Student: I want to understand the chemistry of this site before we change anything. The target is a toxin from an unclassified Sphingobium, possibly one domain of it. Its binding face mixes greasy side chains with acids and arginines. What does that ask of a binder?

Tutor: Two things at once. Nonpolar side chains have to cover the greasy part, while polar and charged ones have to meet partners of the right kind around it. A charge buried without a partner is costly, and so is a gap in the packing.

Student: Here are the two chains, the second being a nanobody.

Target sequence: MRQIVLRPQAQDDIDKIWDYSAEQWDMDQADAYVGDIRAAIRFIATSPFIGTDCAHLARGLRKLNSGSHAIFYLHGNERIDIVRILHQRADHLNYLE

Starting binder sequence: EVQLQASGGGLVQAGGSLRLSCAASGRTLRSAIVAWFRQAPGKEREFVTAIFVFLEETSYTDSVKGRFTISRDNAKNTVYLEMNSLKPEDTAVYYCATVRYKVDLDIRRPEDYDYWGQGTQVTVSS

Predicted complex (target, then binder):
């Protein structure tokens, strides 16, 4: 399994997703939702080609959906970089600079 | 700006148990690394355990492995240290500390942590 690296903006995204989910539902459901994102990230680390090619947004970028969010990542031989975790309806180009 | 508050220390007989709490206010700990360090009189702070909160990955110093368990409760923004089979050698002031994850971080070095709580005294009598 490749090393998982969370970029600073992805770390902020995780925190915001939990906070929003807790506001909309409750804390147990927020934990479960973020837990699904964690599982998807671990799956990417095992099988990095599972995601969809997003080279139109940035070179080498791929994405994998989890719930209402898209996990944007880059991968190499020994690690995957989690770049952003954005809502599927957001304009991703504005957030991937 | 995270403020950490460590609590739950006390006096306990050897073989006993304690649970320490590290509560955070301000920013969330959900993507952070949270560690416990301890300092006995006349000694430097030493690493006890850490958790990478988001990935739920833990590390323990050898002398506490199998006796201490670190865990988290995101709803309370709190990390716990369950200490079992306590020994007089565990007597120390226990501190919690946190830092945002980065790939080159040395989780065992106190200097790599950005925010520190006040200590809580643990005393284990023989």
């Amino acid at each position: 399994m490749r090393q998982i690296v969370l970029r600073p903006q992805a770390q902020d995204d995780i925190d915001k997703i939990w906070d929003y989910s807790a506001e909309q539902w409750d804390m147990d459901q927020a934990d479960a939702y973020v837990g699904d994102i964690r599982a998807a990230i671990r799956f990417i680390a095992t099988s990095p080609f599972i995601g969809t090619d997003c080279a139109h947004l940035a070179r080498g970028l791929r994405k994998l959906n989890s719930g209402s969010h898209a996990i944007f990542y880059l991968h190499g031989n020994e690690r995957i970089d989690i770049v952003r975790i954005l809502h599927q309806r957001a304009d991703h180009l504005n957030y991937l600079e | 700006e995270v403020q950490l508050q460590a609590s739950g220390g006390g006096l306990v007989q050897a073989g006993g148990s304690l649970r320490l709490s590290c509560a955070a206010s301000g920013r969330t700990l959900r993507s952070a690394i949270v560690a416990w360090f301890r300092q006995a009189p006349g000694k430097e702070r030493e690493f006890v355990t850490a958790i990478f909160v988001f990935l739920e990955e833990t590390s323990y110093t050898d002398s506490v492995k199998g006796r201490f368990t670190i865990s988290r409760d995101n709803a309370k923004n709190t990390v716990y240290l369950e200490m079992n089979s306590l020994k007089p050698e565990d007597t120390a002031v226990y501190y919690c500390a946190t830092v945002r994850y980065k790939v080159d971080l040395d989780i065992r070095r106190p200097e790599d942590y950005d925010y520190w709580g006040q200590g809580t005294q643990v005393t284990v009598s023989s």

Tutor: Numbers simply count along each chain, not by an antibody scheme. On the target, L6, I14, V34, I37 and I41 are greasy, W18 offers a flat ring, D12, D15, D19 and D31 are acids, and R38 and R42 are bases. Remember that every structure and every verdict on binding here is computed, not measured at the bench.

Student: Start with CDR2 of the binder. Is it a worse binder after the edit L55->I than the parent sequence is?

Tutor: Yes, it is predicted to bind far worse. In the parent sequence, the binder's L55 packs on target I4, and its backbone hydrogen-bonds to target R42. With I55 the model finds no placement it trusts, so there are no new contacts to compare. Leucine and isoleucine match in size and greasiness, so the likely culprit is shape: isoleucine branches right beside the backbone. L55 stays.

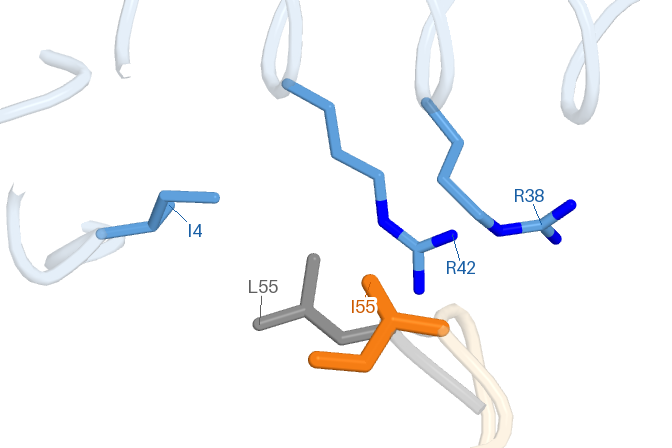
L55->I laid onto the parent's pose, near target I4, R38 and R42; the old side chain is gray, the new one orange and the target blue. The close-ups each come from a single predicted structure, whose polar contacts are dashed; the description keeps to bonds found in a majority of the models.

Student: Now CDR3. Is the V103->I mutant worse at binding the target than the parent sequence?

Tutor: No, it is predicted to be equivalent. The binder's V103 rests on target V5; I103 does too, and also reaches target R79. The extra carbon probably adds too little nonpolar surface to matter. The parent sequence keeps V103.

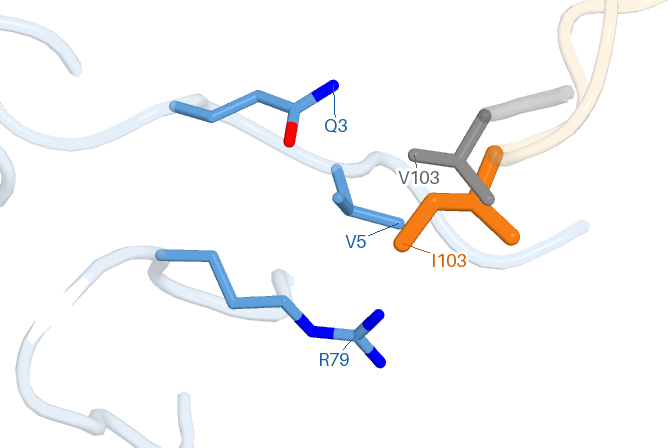
V103->I, with target Q3, V5 and R79.

Student: Back to CDR2. If L55->V were made, would you call the result a stronger or weaker binder?

Tutor: Weaker, by a large predicted margin. L55 again starts with its packing on target I4 and its backbone bond to target R42, and again the model cannot settle the variant. Valine is branched beside the backbone like isoleucine, and smaller too, so it probably fills this spot poorly. L55 is kept.

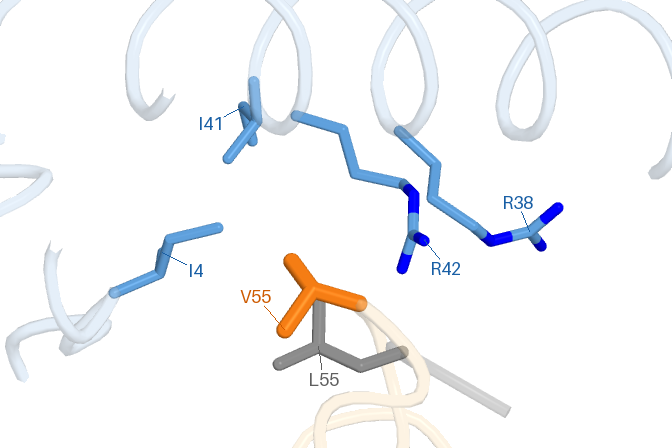
L55->V, with target I4, R38, I41 and R42.

Student: Is it a worse binder after R100->N, in CDR3?

Tutor: Yes, the prediction is far worse. The binder's R100 forms a salt bridge with target D12, hydrogen-bonds to the backbone of target P8 and packs on target Q11. N100 yields no dependable pose. Asparagine is shorter and uncharged, so it cannot replace that salt bridge, which probably counts in this parent sequence. R100 stays.

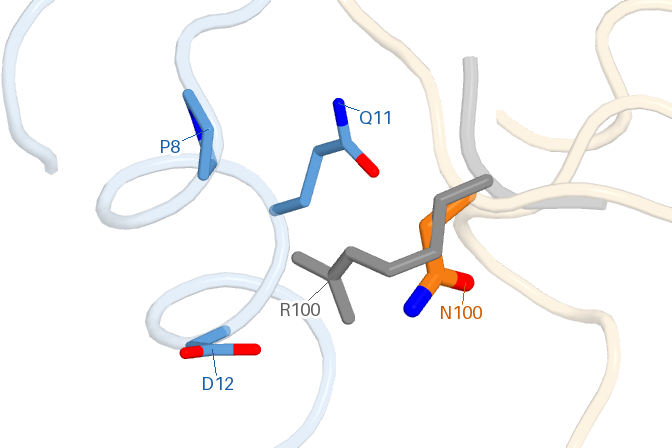
R100->N, with target P8, Q11 and D12.

Student: Is the R30->I mutant, in CDR1, worse than the parent sequence?

Tutor: No, it is predicted to be far better. R30 packs on target W18 and forms a salt bridge with target D19. I30 gives up that salt bridge but packs on target I14, D15, W18 and V34. Elsewhere, the binder's F54 now reaches target I37, and its R72 pairs with target D31. A nonpolar side chain probably suits this greasy stretch better than a charged one. The parent sequence now carries I30.

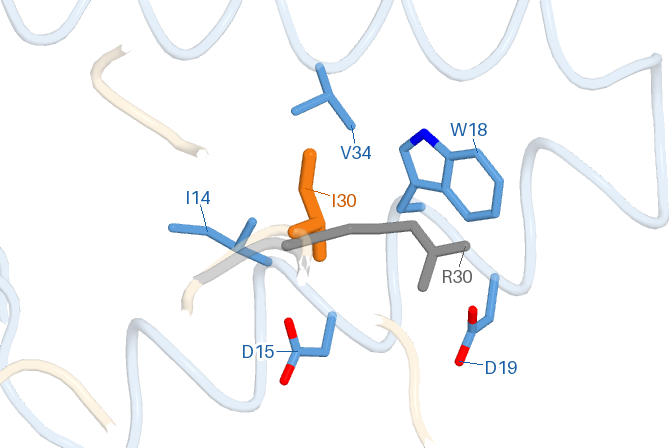
R30->I, with target I14, D15, W18, D19 and V34.

Student: Next door, if S31->G were made, would the binder be stronger or weaker?

Tutor: Weaker, and predicted to be much so. The binder's S31 packs on target Q11 and hydrogen-bonds to target D15. The model gives no reliable pose for G31. Glycine has no side chain with which to make that hydrogen bond, which may be the reason. S31 remains.

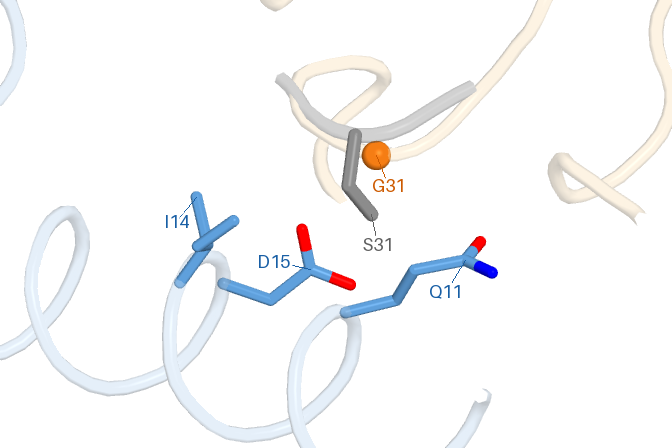
S31->G laid onto the parent's pose, with target Q11, I14 and D15.

Student: Take four edits together: S31->L in CDR1, with R100->G, Y101->P and K102->N in CDR3. Is this a worse binder than the parent sequence?

Tutor: Yes, far worse by prediction. At stake are S31's bond to target D15, R100's salt bridge with target D12, and Y101, which packs on target V5, L6 and Q11 and hydrogen-bonds to the backbone of target I4. K102 has no steady contact. The variant has no trustworthy pose. Several polar links are probably lost together, but the result cannot be pinned on any one edit. None is kept.

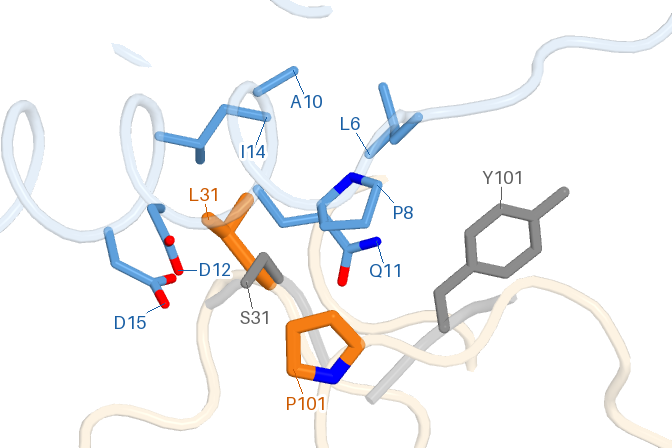
S31->L and Y101->P laid onto the parent's pose, with target L6, P8, A10, Q11, D12, I14 and D15.

Student: Another set: S31->Y, V53->K, F54->E and Y101->R. Is this mutant worse than the parent sequence?

Tutor: Yes, it is predicted to be far worse. The binder's F54, in CDR2, lies among target L6, I14, V34, I37, R38 and I41, while V53 only grazes target R38. S31 and Y101 hold the contacts just described. Again the model commits to no pose. A charged glutamate is a poor match for so greasy a pocket, though four edits at once leave the blame shared. The parent sequence is unchanged.

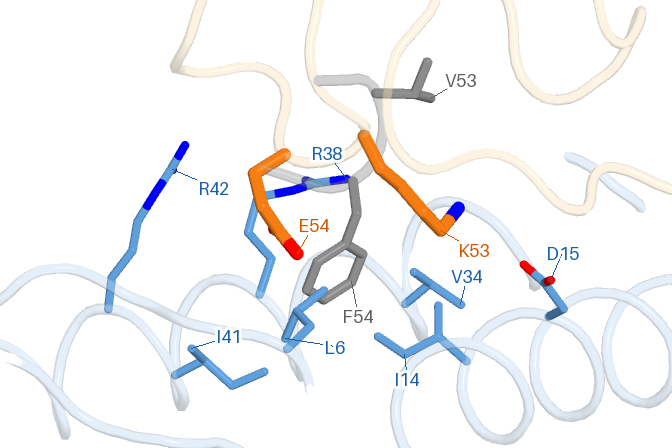
V53->K and F54->E laid onto the parent's pose, with target L6, I14, D15, V34, R38, I41 and R42.

Student: If R100->H were made, would the result be stronger or weaker?

Tutor: Weaker, with a large predicted drop. H100 still packs on target Q11 but loses the salt bridge with target D12 and the bond to the backbone of target P8. The binder's I30 also lets go of target D15 and V34, and R72 of target D31. New hydrogen bonds, from T28 to target D19 and from Y101 to target Q3, do not make up for it. Histidine is shorter and often uncharged, which probably makes it a weak stand-in. R100 stays.

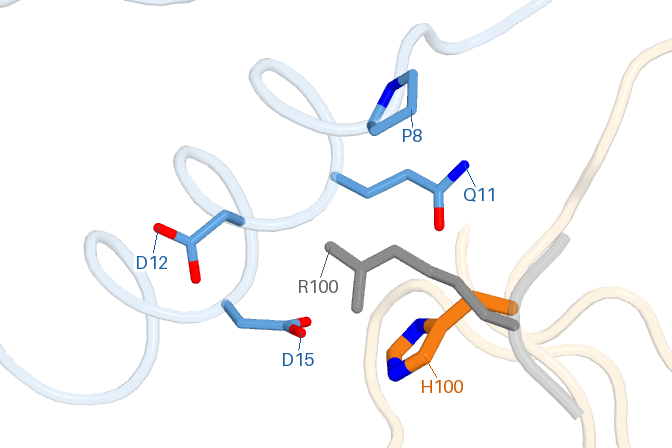
R100->H, with target P8, Q11, D12 and D15.

Student: Is it a worse binder after S31->H?

Tutor: Yes, it is expected to bind far worse. S31's packing on target Q11 and its hydrogen bond to target D15 are what the edit puts at risk, and the model offers no firm pose for H31. Histidine can hydrogen-bond, so its bulk is the likelier problem. S31 is retained.

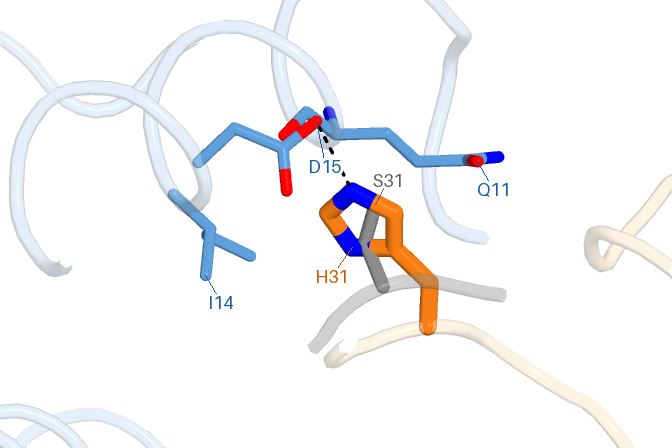
S31->H, with target Q11, I14 and D15.

Student: Is the R100->Y mutant worse than the parent sequence?

Tutor: Yes, it is predicted to be worse, though not by the widest margin. Y100 keeps only a backbone hydrogen bond to target Q11; the salt bridge with target D12 is gone. The neighboring Y101 gains target P8 but loses V5 and its bond to the backbone of I4, and F52 leaves target L6. Tyrosine carries no positive charge for the acid, a likely part of the loss. R100 stays.

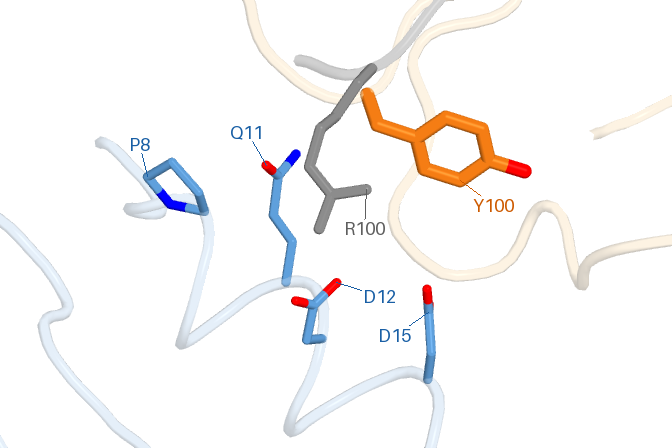
R100->Y, with target P8, Q11, D12 and D15.

Student: If K102->M were made in CDR3, would the binder be stronger or weaker?

Tutor: Stronger, by a plain predicted margin. K102 has no steady partner, whereas M102 packs on target L6. S31 adds packing on target I14 and a bond to the backbone of target Q11, and Y101 reaches target P8. In exchange, I30 loses target D15 and V34, and F52 loses L6. A nonpolar side chain probably suits a leucine better than a charged one. M102 joins I30 in the parent sequence.

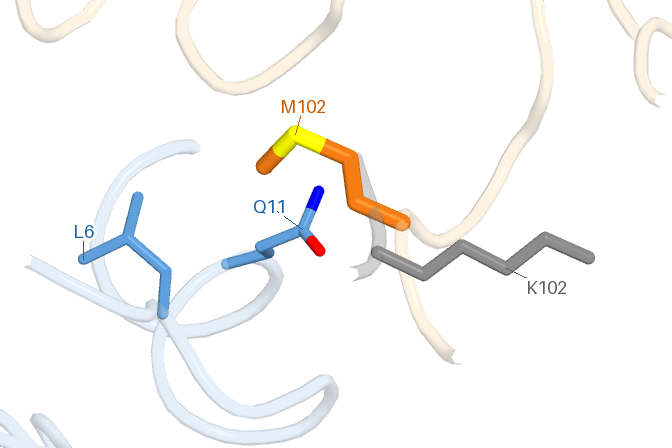
K102->M, with target L6 and Q11.

Student: Four more together: S31->T, F52->N, V103->W and D104->G. Is this a worse binder than the parent sequence?

Tutor: No, it is predicted to bind better. T31 keeps hydrogen bonds with target Q11 and D15 and still packs on Q11 and I14. W103 spreads over target V5, R7, P8 and D81, where V103 touched only P8. Positions 52 and 104 have no steady contact before or after. R100 adds a salt bridge with target D15, while N74 and A75 lose their packing on target W18 and M27. Tryptophan's larger surface may help, but the edits are not separated. All four are carried forward.

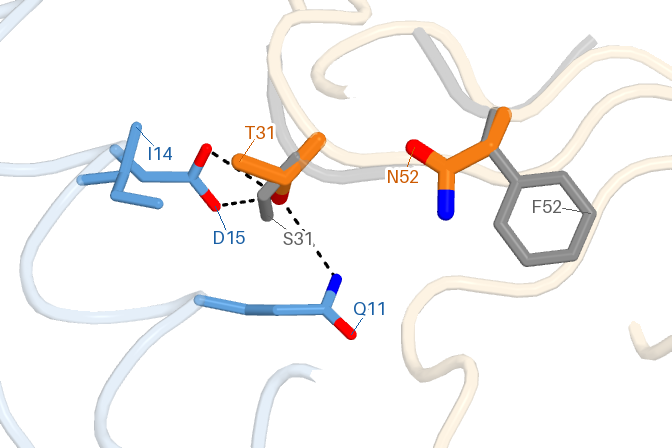
S31->T and F52->N, with target Q11, I14 and D15.

Student: Is the mutant with F54->M, E57->D, Y101->F and M102->L worse than the parent sequence?

Tutor: Yes, it is predicted to be far worse. M54 keeps most of F54's packing but loses target I41. D57 gains a salt bridge with target R42. F101 keeps target P8 but loses Q11 and D12, including a hydrogen bond to D12; phenylalanine lacks the hydroxyl for it. L102 drops M102's contacts with target V5 and L6, and W103 leaves R7 and D81. Which loss weighs most is unresolved. None of the edits is kept.

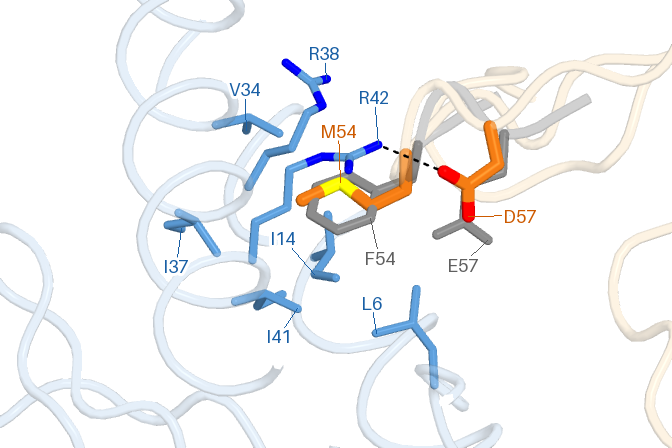
F54->M and E57->D, with target L6, I14, V34, I37, R38, I41 and R42.

Student: If I30->R were made now, would the result be stronger or weaker?

Tutor: Neither; it is predicted to be comparable to before. R30 still packs on target W18, as I30 does, though T28 loses W18 and F54 loses target I37. The large gain from the opposite edit is not mirrored here, perhaps because the surrounding contacts have changed since. The parent sequence keeps I30.

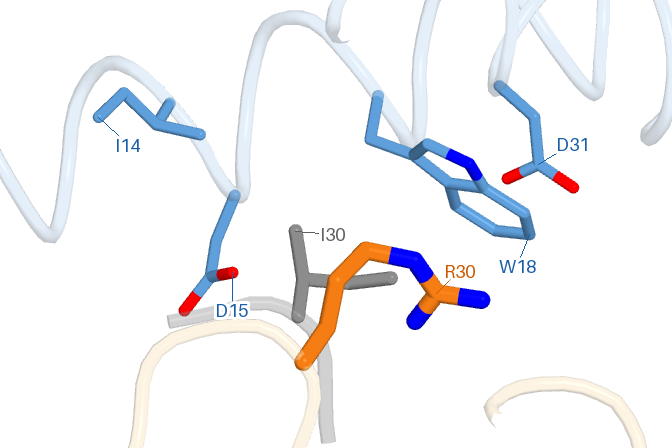
I30->R, with target I14, D15, W18 and D31.

Student: Is it a worse binder after I30->V, T31->K, F54->W and R100->S together?

Tutor: Yes, far worse by prediction. The parent sequence has I30 on target W18, T31 bonded to Q11 and D15, F54 in its greasy pocket, and R100 paired with D12 and D15. The variant gets no convincing pose. Losing R100's charge and enlarging two snug side chains may all contribute, but nothing isolates them. The parent sequence stands.

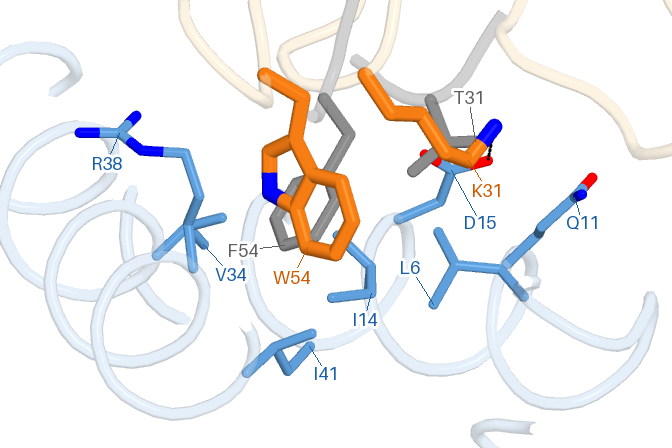
T31->K and F54->W, with target L6, Q11, I14, D15, V34, R38 and I41.

Student: Is the R100->N mutant worse than this newer parent sequence?

Tutor: No, it is predicted to be equivalent. N100 keeps the backbone hydrogen bond to target Q11 but loses the salt bridges with target D12 and D15. The same edit looked very costly earlier, so the charge seems to matter less here, possibly because other contacts now share the load. R100 is kept.

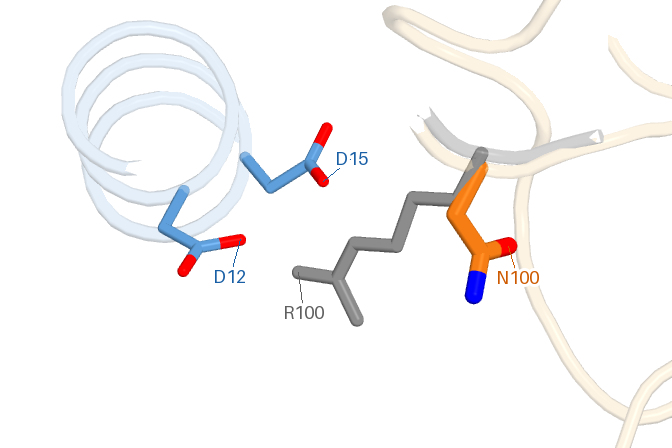
R100->N in the newer parent sequence, with target D12 and D15.

Student: If I30->S, R100->G, Y101->P and M102->N were made together, stronger or weaker?

Tutor: Weaker, and predicted to be far so. S30 still packs on target W18. But G100 and N102 have no steady contact, P101 only skims target P8, and W103 loses target R7. Most of CDR3's grip goes at once, probably through lost side-chain surface and polar groups, with no single edit to blame. All four are dropped.

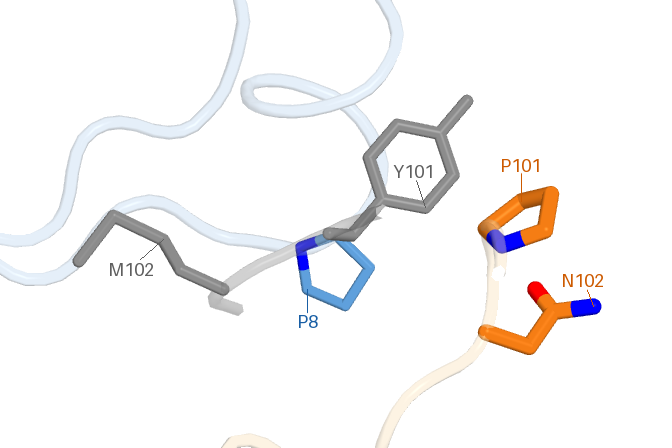
Y101->P and M102->N, with the old binder laid onto the new pose, near target P8.

Student: And T28->S in CDR1: is it a worse binder than the parent sequence?

Tutor: No, it is predicted to bind about the same. T28 packs on target W18, while the smaller S28 just skims it; A75 regains target M27. One methyl group probably counts for little here. T28 stays.

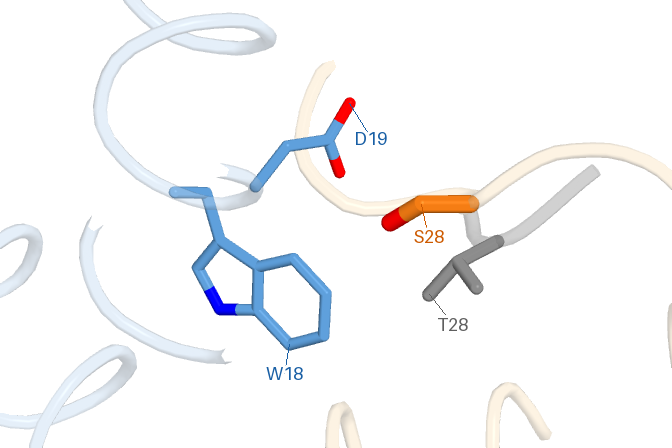
T28->S, with target W18 and D19.

Student: So which design ends up best?

Tutor: The parent sequence carrying I30, T31, N52, M102, W103 and G104. It is predicted to be far better than the start, with a confident interface, though whether it really binds is unknown.

Final binder sequence: EVQLQASGGGLVQAGGSLRLSCAASGRTLITAIVAWFRQAPGKEREFVTAINVFLEETSYTDSVKGRFTISRDNAKNTVYLEMNSLKPEDTAVYYCATVRYMWGLDIRRPEDYDYWGQGTQVTVSS

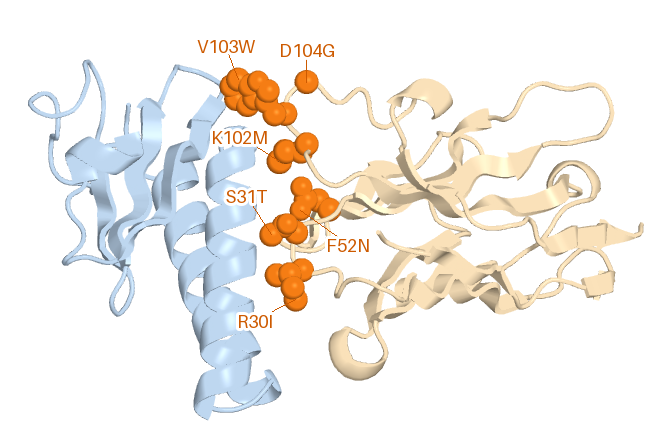
The whole final complex, target pale blue and binder pale orange, with side chains that differ from the start as orange spheres.

Student: What does this target want from a binder, then?

Tutor: The predictions favor a greasy core with polar contacts beside it. At 55, keep leucine: both branched replacements fail badly. At 54, phenylalanine fills the pocket around target L6, I14, V34, I37 and I41; glutamate, methionine and tryptophan appear only in losing sets, so avoiding them is sensible but unproven. E56 pairs with target R38 and R42 and was never varied.

At 31, use a small side chain with a hydroxyl, serine or threonine, to meet target Q11 and D15. Glycine and histidine each fail alone, and leucine, tyrosine and lysine fail in company. At 30, isoleucine is a large gain at first, yet arginine is tolerated later, so judge that position in context.

In CDR3, arginine at 100 suits target D12 and D15 and is the safer choice, although asparagine is tolerated in the final setting. Y101 is worth keeping for target P8, Q11 and D12, though its replacements were never tested alone. At 102, favor methionine over lysine, so that a nonpolar side chain meets target L6. At 103, a broad tryptophan looks promising, but its share of the gain is unknown. Above all, avoid stripping several CDR3 contacts at once.